The target was a type II toxin-antitoxin system RelE/ParE family toxin from Runella.

Target sequence, possibly one domain of the protein: MAKARLTKEAREDLENIFFELSEYSDAYAKDWTDDFFHQMELLEKFPHLGKIVAKMQMKSLREILVGKYNVTYAVSEEDILVLAIRHSSLK

Starting nanobody, numbered sequentially rather than by an antibody scheme: DVQLVESGGGVVQPGGSLRLSCVASGYPLSTFLVGWYRQAPGKEREKVAHILISGSAYYADSAKGRFTISRDESKNTVYLQMNSLRPEDTAAYYCRALLFSTAESYWGQGTLVTVSS

The predicted pose of the binder on its target:
Amino acid sequence: MAKARLTKEAREDLENIFFELSEYSDAYAKDWTDDFFHQMELLEKFPHLGKIVAKMQMKSLREILVGKYNVTYAVSEEDILVLAIRHSSLK
Amino acid sequence: DVQLVESGGGVVQPGGSLRLSCVASGYPLSTFLVGWYRQAPGKEREKVAHILISGSAYYADSAKGRFTISRDESKNTVYLQMNSLRPEDTAAYYCRALLFSTAESYWGQGTLVTVSS
């Protein structure tokens, strides 16, 4: 089973998002974060679940949506690497 | 039980400096996202700075270039170094620690900063 990992940039994205959401609602921040990790578990089972953004040889760059945030990740053989988490309207 | 105690506030003239401390007990601060907030009389509380678990720091526009947030893990303490203080910085300053794993936040009781000409 593939294991999802986050780059340093993606981990900092996640922490900043959590901070921002918690300023509106601690409950919503928790719900969003729980959903994010649930989606990571789904990606470990179904690495190709996300929409294709780019394809290169044996790798694909894909996106899923968690709330209003795009989660960009790369799939390479058995590895899943989350590269960035950005608000969908700010790209 | 996580407890946060702020200290280091006081009365200072414009252009002066203060260093605020937020000491945690009950849990390592290195596992928290930590922010400094302030609330002036009659205004809403606002974030001034925060520090990620990685140590990366972020600042409100009003604080950039004047304030520095830092962490000392050996003392379980987060600092806010405030330089070039202005009367507009007069407020109660609060430390907030967010535990990422539970989405729970903890607040200190605050420390007063008065900048008077």

Every structure and binding outcome here came from computation, not from experiment.

## Step 1: S101M+A103G

For binding to the target, S101M+A103G in CDR3 was predicted to be beneficial. The binder's S101 had made no steady contact, whereas methionine reached the target's F37, which binder F100 left as it picked up target E15. Glycine at 103 gave up alanine's packing against target F18 and K30 and only grazed F18 and D26. A flexible, nonpolar methionine plausibly suited the aromatic F37, but neither change was tried alone. The pair became the incumbent.

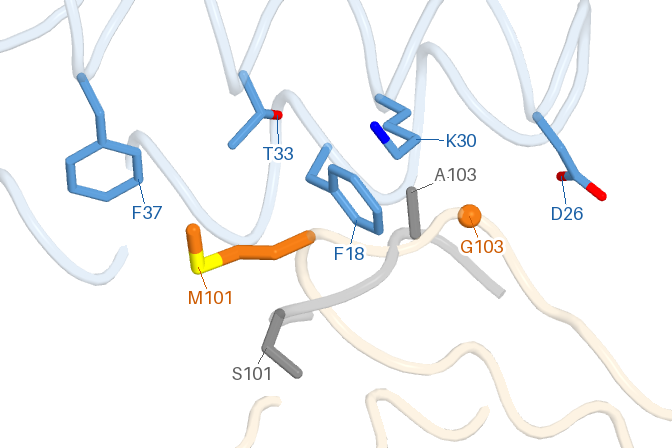
S101M+A103G near target F18, D26, K30, T33 and F37, with old side chains in gray, new ones in orange and target residues in blue. The close-ups each come from a single predicted structure, whose polar contacts are dashed; the text follows the consensus of the predictions, so the two can differ.

## Step 2: I53S+R96L

When I53S+R96L was introduced, predicted binding weakened sharply, and the complex could not be modelled with confidence. In the incumbent, I53 in CDR2 had rested against target E15 and hydrogen-bonded to it through the backbone. R96 in CDR3 had formed a hydrogen bond to target S22 and a salt bridge to D26, neither of which a leucine side chain can make. This step could not separate the changes, and both were dropped.

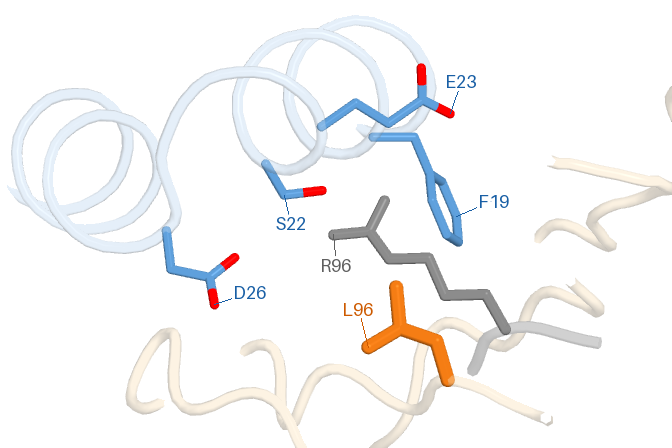
R96L near target F19, S22, E23 and D26.

## Step 3: I53S+L98F

Upon I53S+L98F, the complex was predicted to form about as readily as before. The binder's S53 kept the backbone bond to target E15 and replaced nonpolar packing with a side-chain hydrogen bond. In CDR3, F98 lay against target F18 and F19 as leucine had, but lost S22. Binder L52 gained target F19, and F100 traded E15 for T33 and F37, while framework Y37 lost its hydrogen bond to target E23. Gains and losses seemed to cancel, and the incumbent stayed.

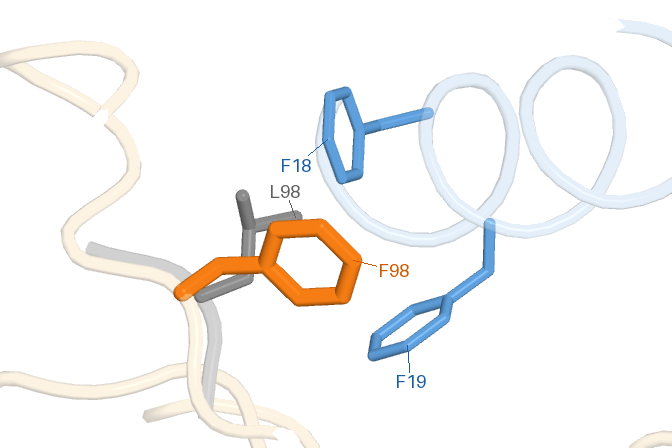
L98F beside target F18 and F19, with the old binder laid onto the new pose.

## Step 4: R96L

R96L alone was predicted to be highly detrimental to binding, leaving no reliable placement for the nanobody. It was therefore enough to account for the result of step 2. In this background, the binder apparently depended on arginine's links to target S22 and D26, or could not accommodate leucine in its place. R96 was retained.

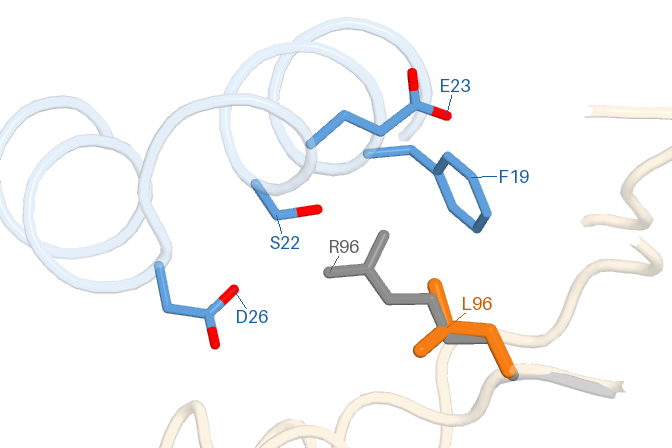
R96L near target F19, S22, E23 and D26, with the variant laid onto the earlier design's pose.

## Step 5: L33S+L52I

With L33S+L52I in the binder, computed binding fell steeply, and no dependable complex emerged. L33 in CDR1 had contacted target E15 and F19, and L52 in CDR2 had lain along target E12, E15 and N16. Serine put a polar group near an aromatic ring, while isoleucine moved a branch closer to the backbone. Either could have disturbed the fit against this helix, and neither was kept.

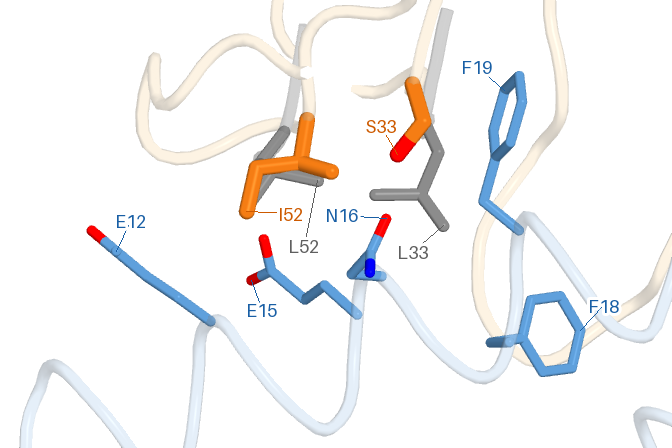
L33S+L52I near target E12, E15, N16, F18 and F19.

## Step 6: G35I+S105K

Upon G35I+S105K, the complex was predicted to form far less readily, and its geometry became uncertain. G35 in CDR1 had just brushed target F19, so isoleucine may have crowded that ring. S105 in CDR3 had hydrogen-bonded to target D26. Lysine offered a complementary charge for the aspartate, but nothing showed that the longer side chain could use it. The incumbent was unchanged.

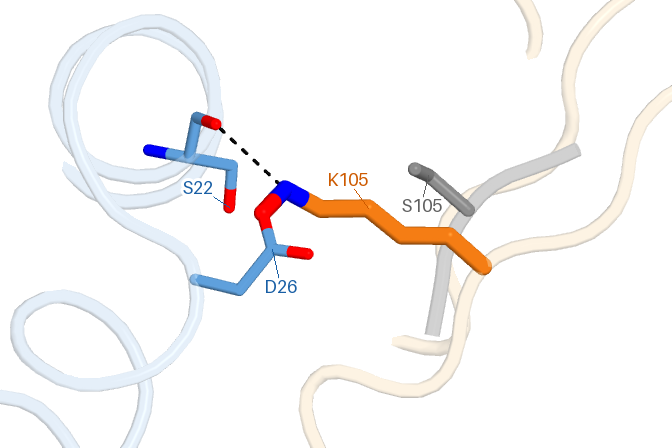
S105K near target S22 and D26.

## Step 7: S56A+F100P

For binding, S56A+F100P was predicted to be detrimental. Alanine at CDR2 position 56 lacked the hydroxyl that had bonded to target E12, and made only faint contact with it. In CDR3, F100 had covered target L14, E15 and F18, whereas proline merely skimmed T33. The loss of a polar bond and of a broad nonpolar surface could each have contributed. The pair was discarded.

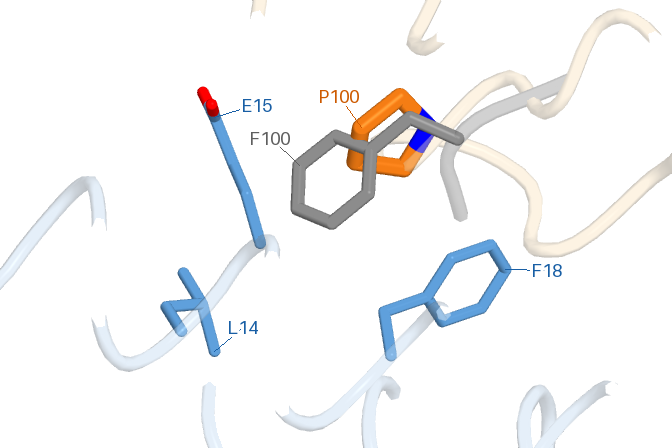
F100P near target L14, E15 and F18.

## Step 8: L33A+L98F

When L33A+L98F was introduced, predicted binding improved. The nanobody shifted on the target, with A33 still touching target E15 and F19. Where the binder's L98 had met target F18, F19 and S22, F98 spread across L14, E15, F18, F19 and T33. Binder R96 gained contact with target F18, and binder Y37 settled against F19 and moved its hydrogen bond from E23 to S22. Binder S56 and Y58 lost their hydrogen bonds to target E12 and N16, respectively.

F98 had not reached so far in step 3, where L33 was present. The smaller alanine may thus have made room for the ring to seat, although L33A was never tried alone. Both changes were carried forward.

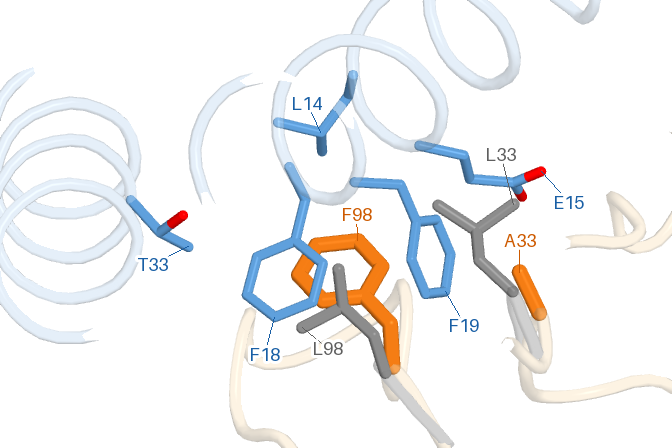
L33A+L98F against target L14, E15, F18, F19 and T33, with the old binder laid onto the new pose.

## Step 9: L52V+I53M

Upon L52V+I53M in CDR2, the complex was predicted to form much less readily, with no trustworthy binding arrangement. The binder's L52 had spanned target E12, E15 and N16, while I53 had touched R11 and E15 and kept its backbone bond to E15. As in step 5, a beta-branched residue had replaced L52, hinting that leucine's shape mattered. Both steps included another change, however, so that remained an inference. The incumbent stood.

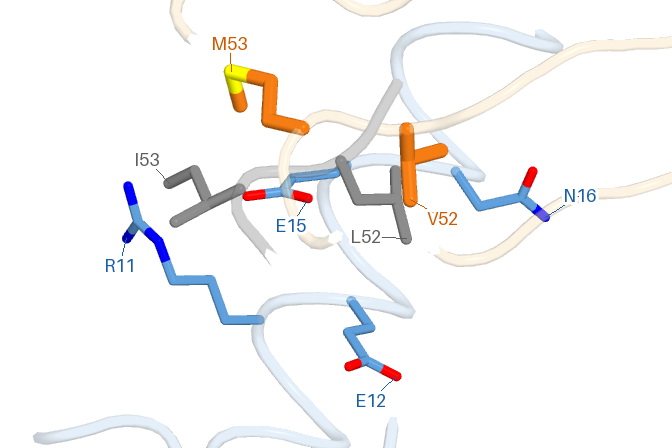
L52V+I53M near target R11, E12, E15 and N16.

## Step 10: R96M

R96M was predicted to be detrimental to binding. Methionine kept arginine's contact with target F18 and added F19, but gave up the salt bridge to D26. Framework K47 also lost its salt bridge to target E23. Binder Y37 moved its hydrogen bond from target S22 to the backbone of F19 and came to rest against S22 and E23. The new packing apparently did not repay the lost charge pairs, and arginine stayed.

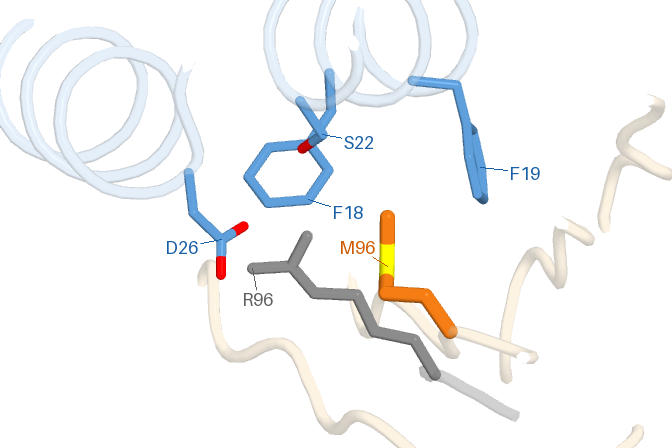
R96M near target F18, F19, S22 and D26.

## Step 11: R96Y+S105F

With R96Y+S105F in CDR3, predicted binding weakened greatly. Tyrosine lay against target F18 and S22 without the salt bridge to D26, and phenylalanine at 105 met target D26 and K30 rather than serine's partner, F18. Binder F100 gained target F37, but F98 lost L14 and E15, and K47 lost F19. The added rings may have pushed F98 out of its seat. Neither was adopted.

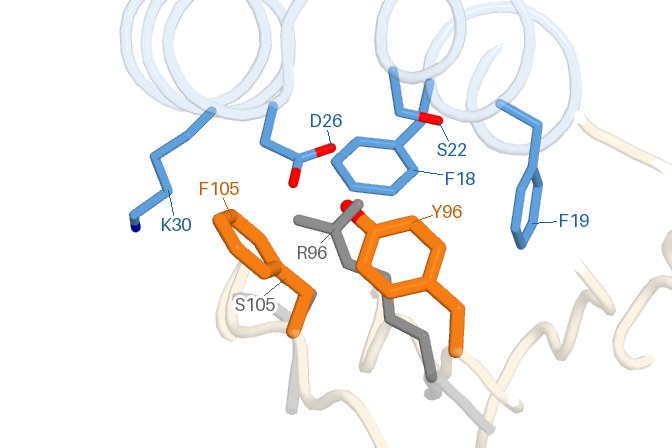
R96Y+S105F near target F18, F19, S22, D26 and K30.

## Step 12: R96L

Upon R96L, the complex was now predicted to form more readily. Leucine gave up the salt bridge to target D26 and nestled against F18 and F19. As with methionine, binder Y37 bonded to the backbone of target F19 instead of S22 and leaned on S22 and E23, while binder K47 lost its salt bridge to E23. Binder F100 also lost contact with target L6.

The contacts did not explain why leucine succeeded where methionine had not, though its compact, branched shape may have fitted the rings better. The reversal from step 4 depended on L33A+L98F, the only difference between the backgrounds. L96 joined the incumbent.

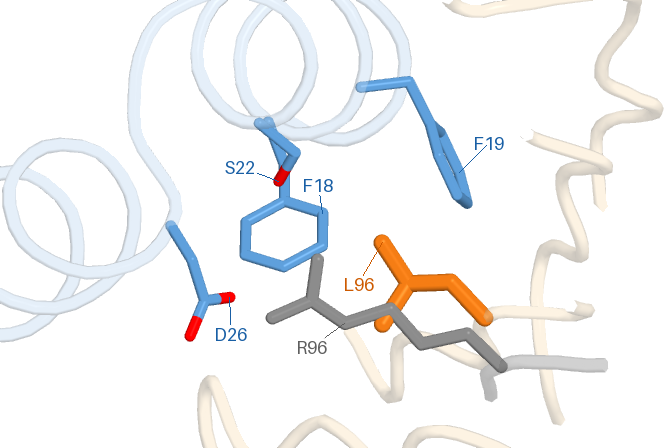
R96L against target F18, F19, S22 and D26.

## Step 13: S54N+F100L

For binding to the target, S54N+F100L was predicted to be neutral. Asparagine at CDR2 position 54 preserved serine's hydrogen bond to target E12. Leucine at binder position 100 kept phenylalanine's contact with target R11 and added L14. Each replacement seemed able to do its predecessor's job, suggesting that position 100 did not require a ring. The incumbent was retained.

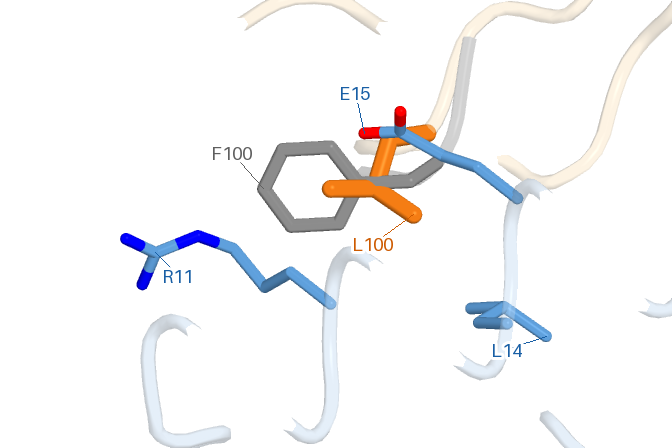
F100L near target R11, L14 and E15.

## Step 14: L96W+F98W

When L96W+F98W was introduced, predicted binding dropped severely, and the nanobody could not be placed with confidence. The binder's L96 and F98 had both pressed against target F18 and F19, with F98 extending to L14, E15 and T33. Tryptophans at both positions probably overfilled this space, though either might have been responsible. Both were rejected.

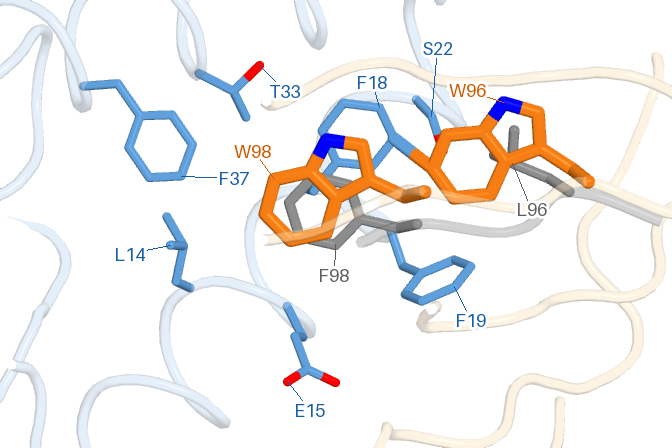
L96W+F98W near target L14, E15, F18, F19, S22, T33 and F37.

## Step 15: A33L

Upon A33L, which restored the starting CDR1 residue, the complex was predicted to form far less readily and had no well-defined arrangement. Alanine had been enough to touch target E15 and F19. Leucine had been tolerated here earlier, even alongside F98 in step 3, but only while the binder carried R96. Steps 2 and 4 had also combined L33 with L96 and lost a reliable complex, suggesting that these leucines competed for room around target F19. A33 stayed.

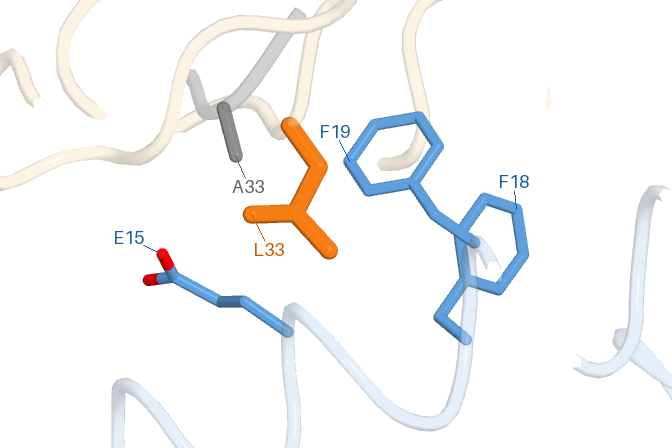
A33L near target E15, F18 and F19.

## Step 16: A33L+G35F

A33L+G35F was predicted to be strongly detrimental to binding, again yielding no credible complex. The binder's A33 had sat against target E15 and F19, with G35 at the edge of F19. A ring at 35 probably added to the crowding, but A33L alone had already produced this outcome, so the effect of G35F could not be judged. The incumbent remained.

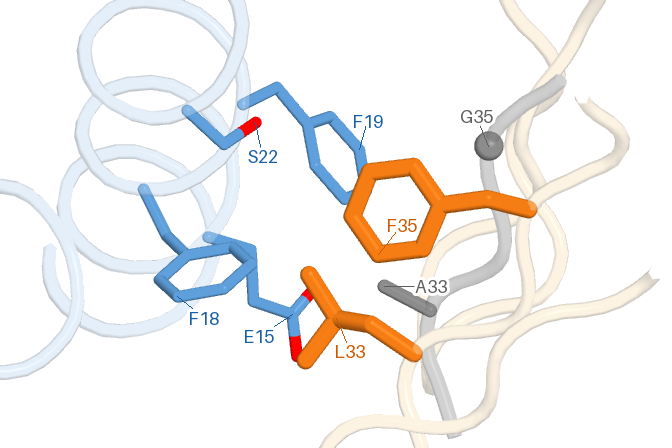
A33L+G35F near target E15, F18, F19 and S22.

## Step 17: P28T+I53S

With P28T+I53S in the binder, predicted binding improved. Position 28 in CDR1 made no lasting target contact as either proline or threonine. Binder S53 kept the backbone bond to target E15 and added a side-chain hydrogen bond, a natural pairing of hydroxyl and carboxylate. Framework R45 gained a salt bridge to target D26 as framework W107 lost its hydrogen bond to that residue, and binder F100 regained target E15.

Serine offered the more direct explanation, but it had brought no net gain alongside L98F in step 3, and P28T could have acted through loop shape. The pair became the incumbent.

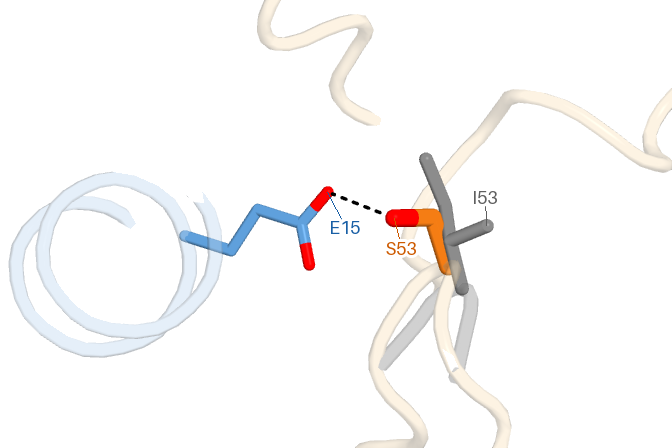
I53S beside target E15.

## Step 18: G35S+T102V

Upon G35S+T102V, the complex was predicted to form less readily. Serine at binder position 35 pressed more closely on target F19 than glycine had, while binder Y37 lost its packing against F19 and Y58 lost N16. CDR3 position 102 only skirted target F37, whether threonine or valine. Even a small side chain at 35 may have displaced its neighbors, although T102V could not be excluded as the cause. Neither change was kept.

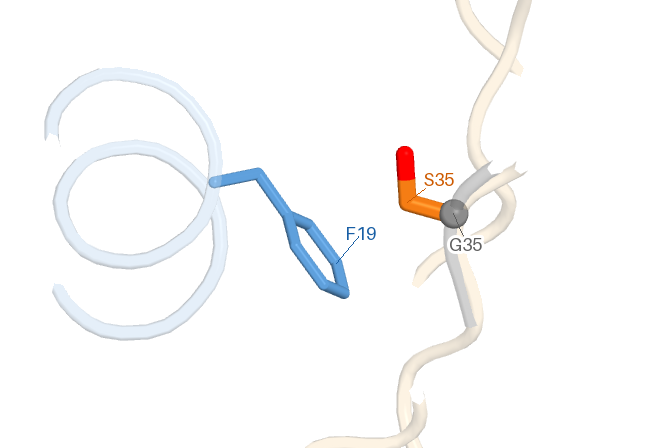
G35S beside target F19.

## Step 19: F100P+G103V

For binding, F100P+G103V in CDR3 was predicted to be detrimental. Proline kept phenylalanine's contact with target E15 but lost R11. Valine made firmer contact with target T33 and F37 than glycine had, and binder W107 regained its hydrogen bond to target D26, yet binder F98 lost L14. Proline and valine both restrict the backbone and may have distorted the loop that positioned F98. The incumbent was kept.

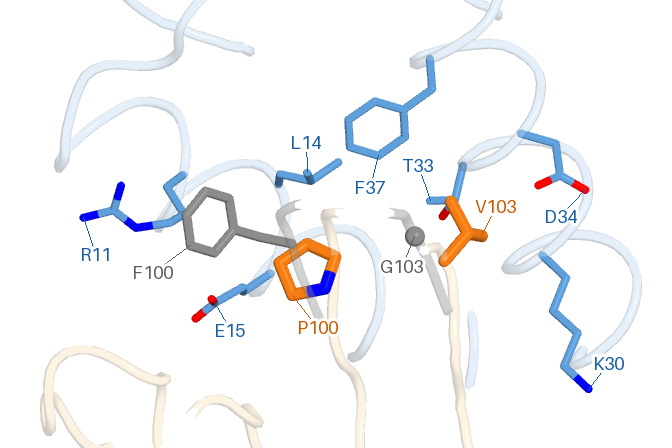
F100P+G103V near target R11, L14, E15, K30, T33, D34 and F37.

## The resulting design

The best design came from step 17 and carried P28T+L33A+I53S+R96L+L98F+S101M+A103G. It was predicted to bind far better than the starting nanobody, with a confidently modelled interface.

Its sequence was: DVQLVESGGGVVQPGGSLRLSCVASGYTLSTFAVGWYRQAPGKEREKVAHILSSGSAYYADSAKGRFTISRDESKNTVYLQMNSLRPEDTAAYYCLAFLFMTGESYWGQGTLVTVSS

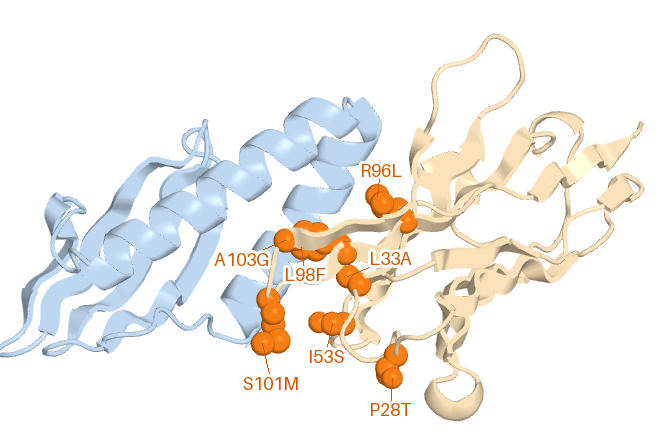
The whole final complex, with the target in pale blue, the binder in pale orange and the side chains that differ from the start as orange spheres.

## What the predictions favored

The interface centered on the target's helical F18 and F19, where the predictions favored closely fitted nonpolar side chains. The binder's F98 covered both rings and reached L14, E15 and T33, with L96 beside it and small residues, A33 and G35, next to F19. These choices were interdependent: leucine beat arginine at 96 only after A33 and F98 were in place. Binder position 100 accepted phenylalanine or leucine near target R11.

Around that core, the predictions favored polar partners. In CDR2, S53 bonded to target E15, serine or asparagine at 54 to E12, and H50 to N16, while L52 and Y58 supplied packing. From the framework, Y37 and K47 met the target's F19 to E23 stretch, and R45 paired with D26.

The predictions argued most directly against combining L33 with L96, and against replacing R96 with methionine. Variants with any side chain tried at 35, a beta-branched residue at 52, large rings at 96, lysine or phenylalanine at 105, or proline at 100 also fared worse, although each carried a second change. Overall, the models favored a snug fit around the target's F18 and F19 over added bulk.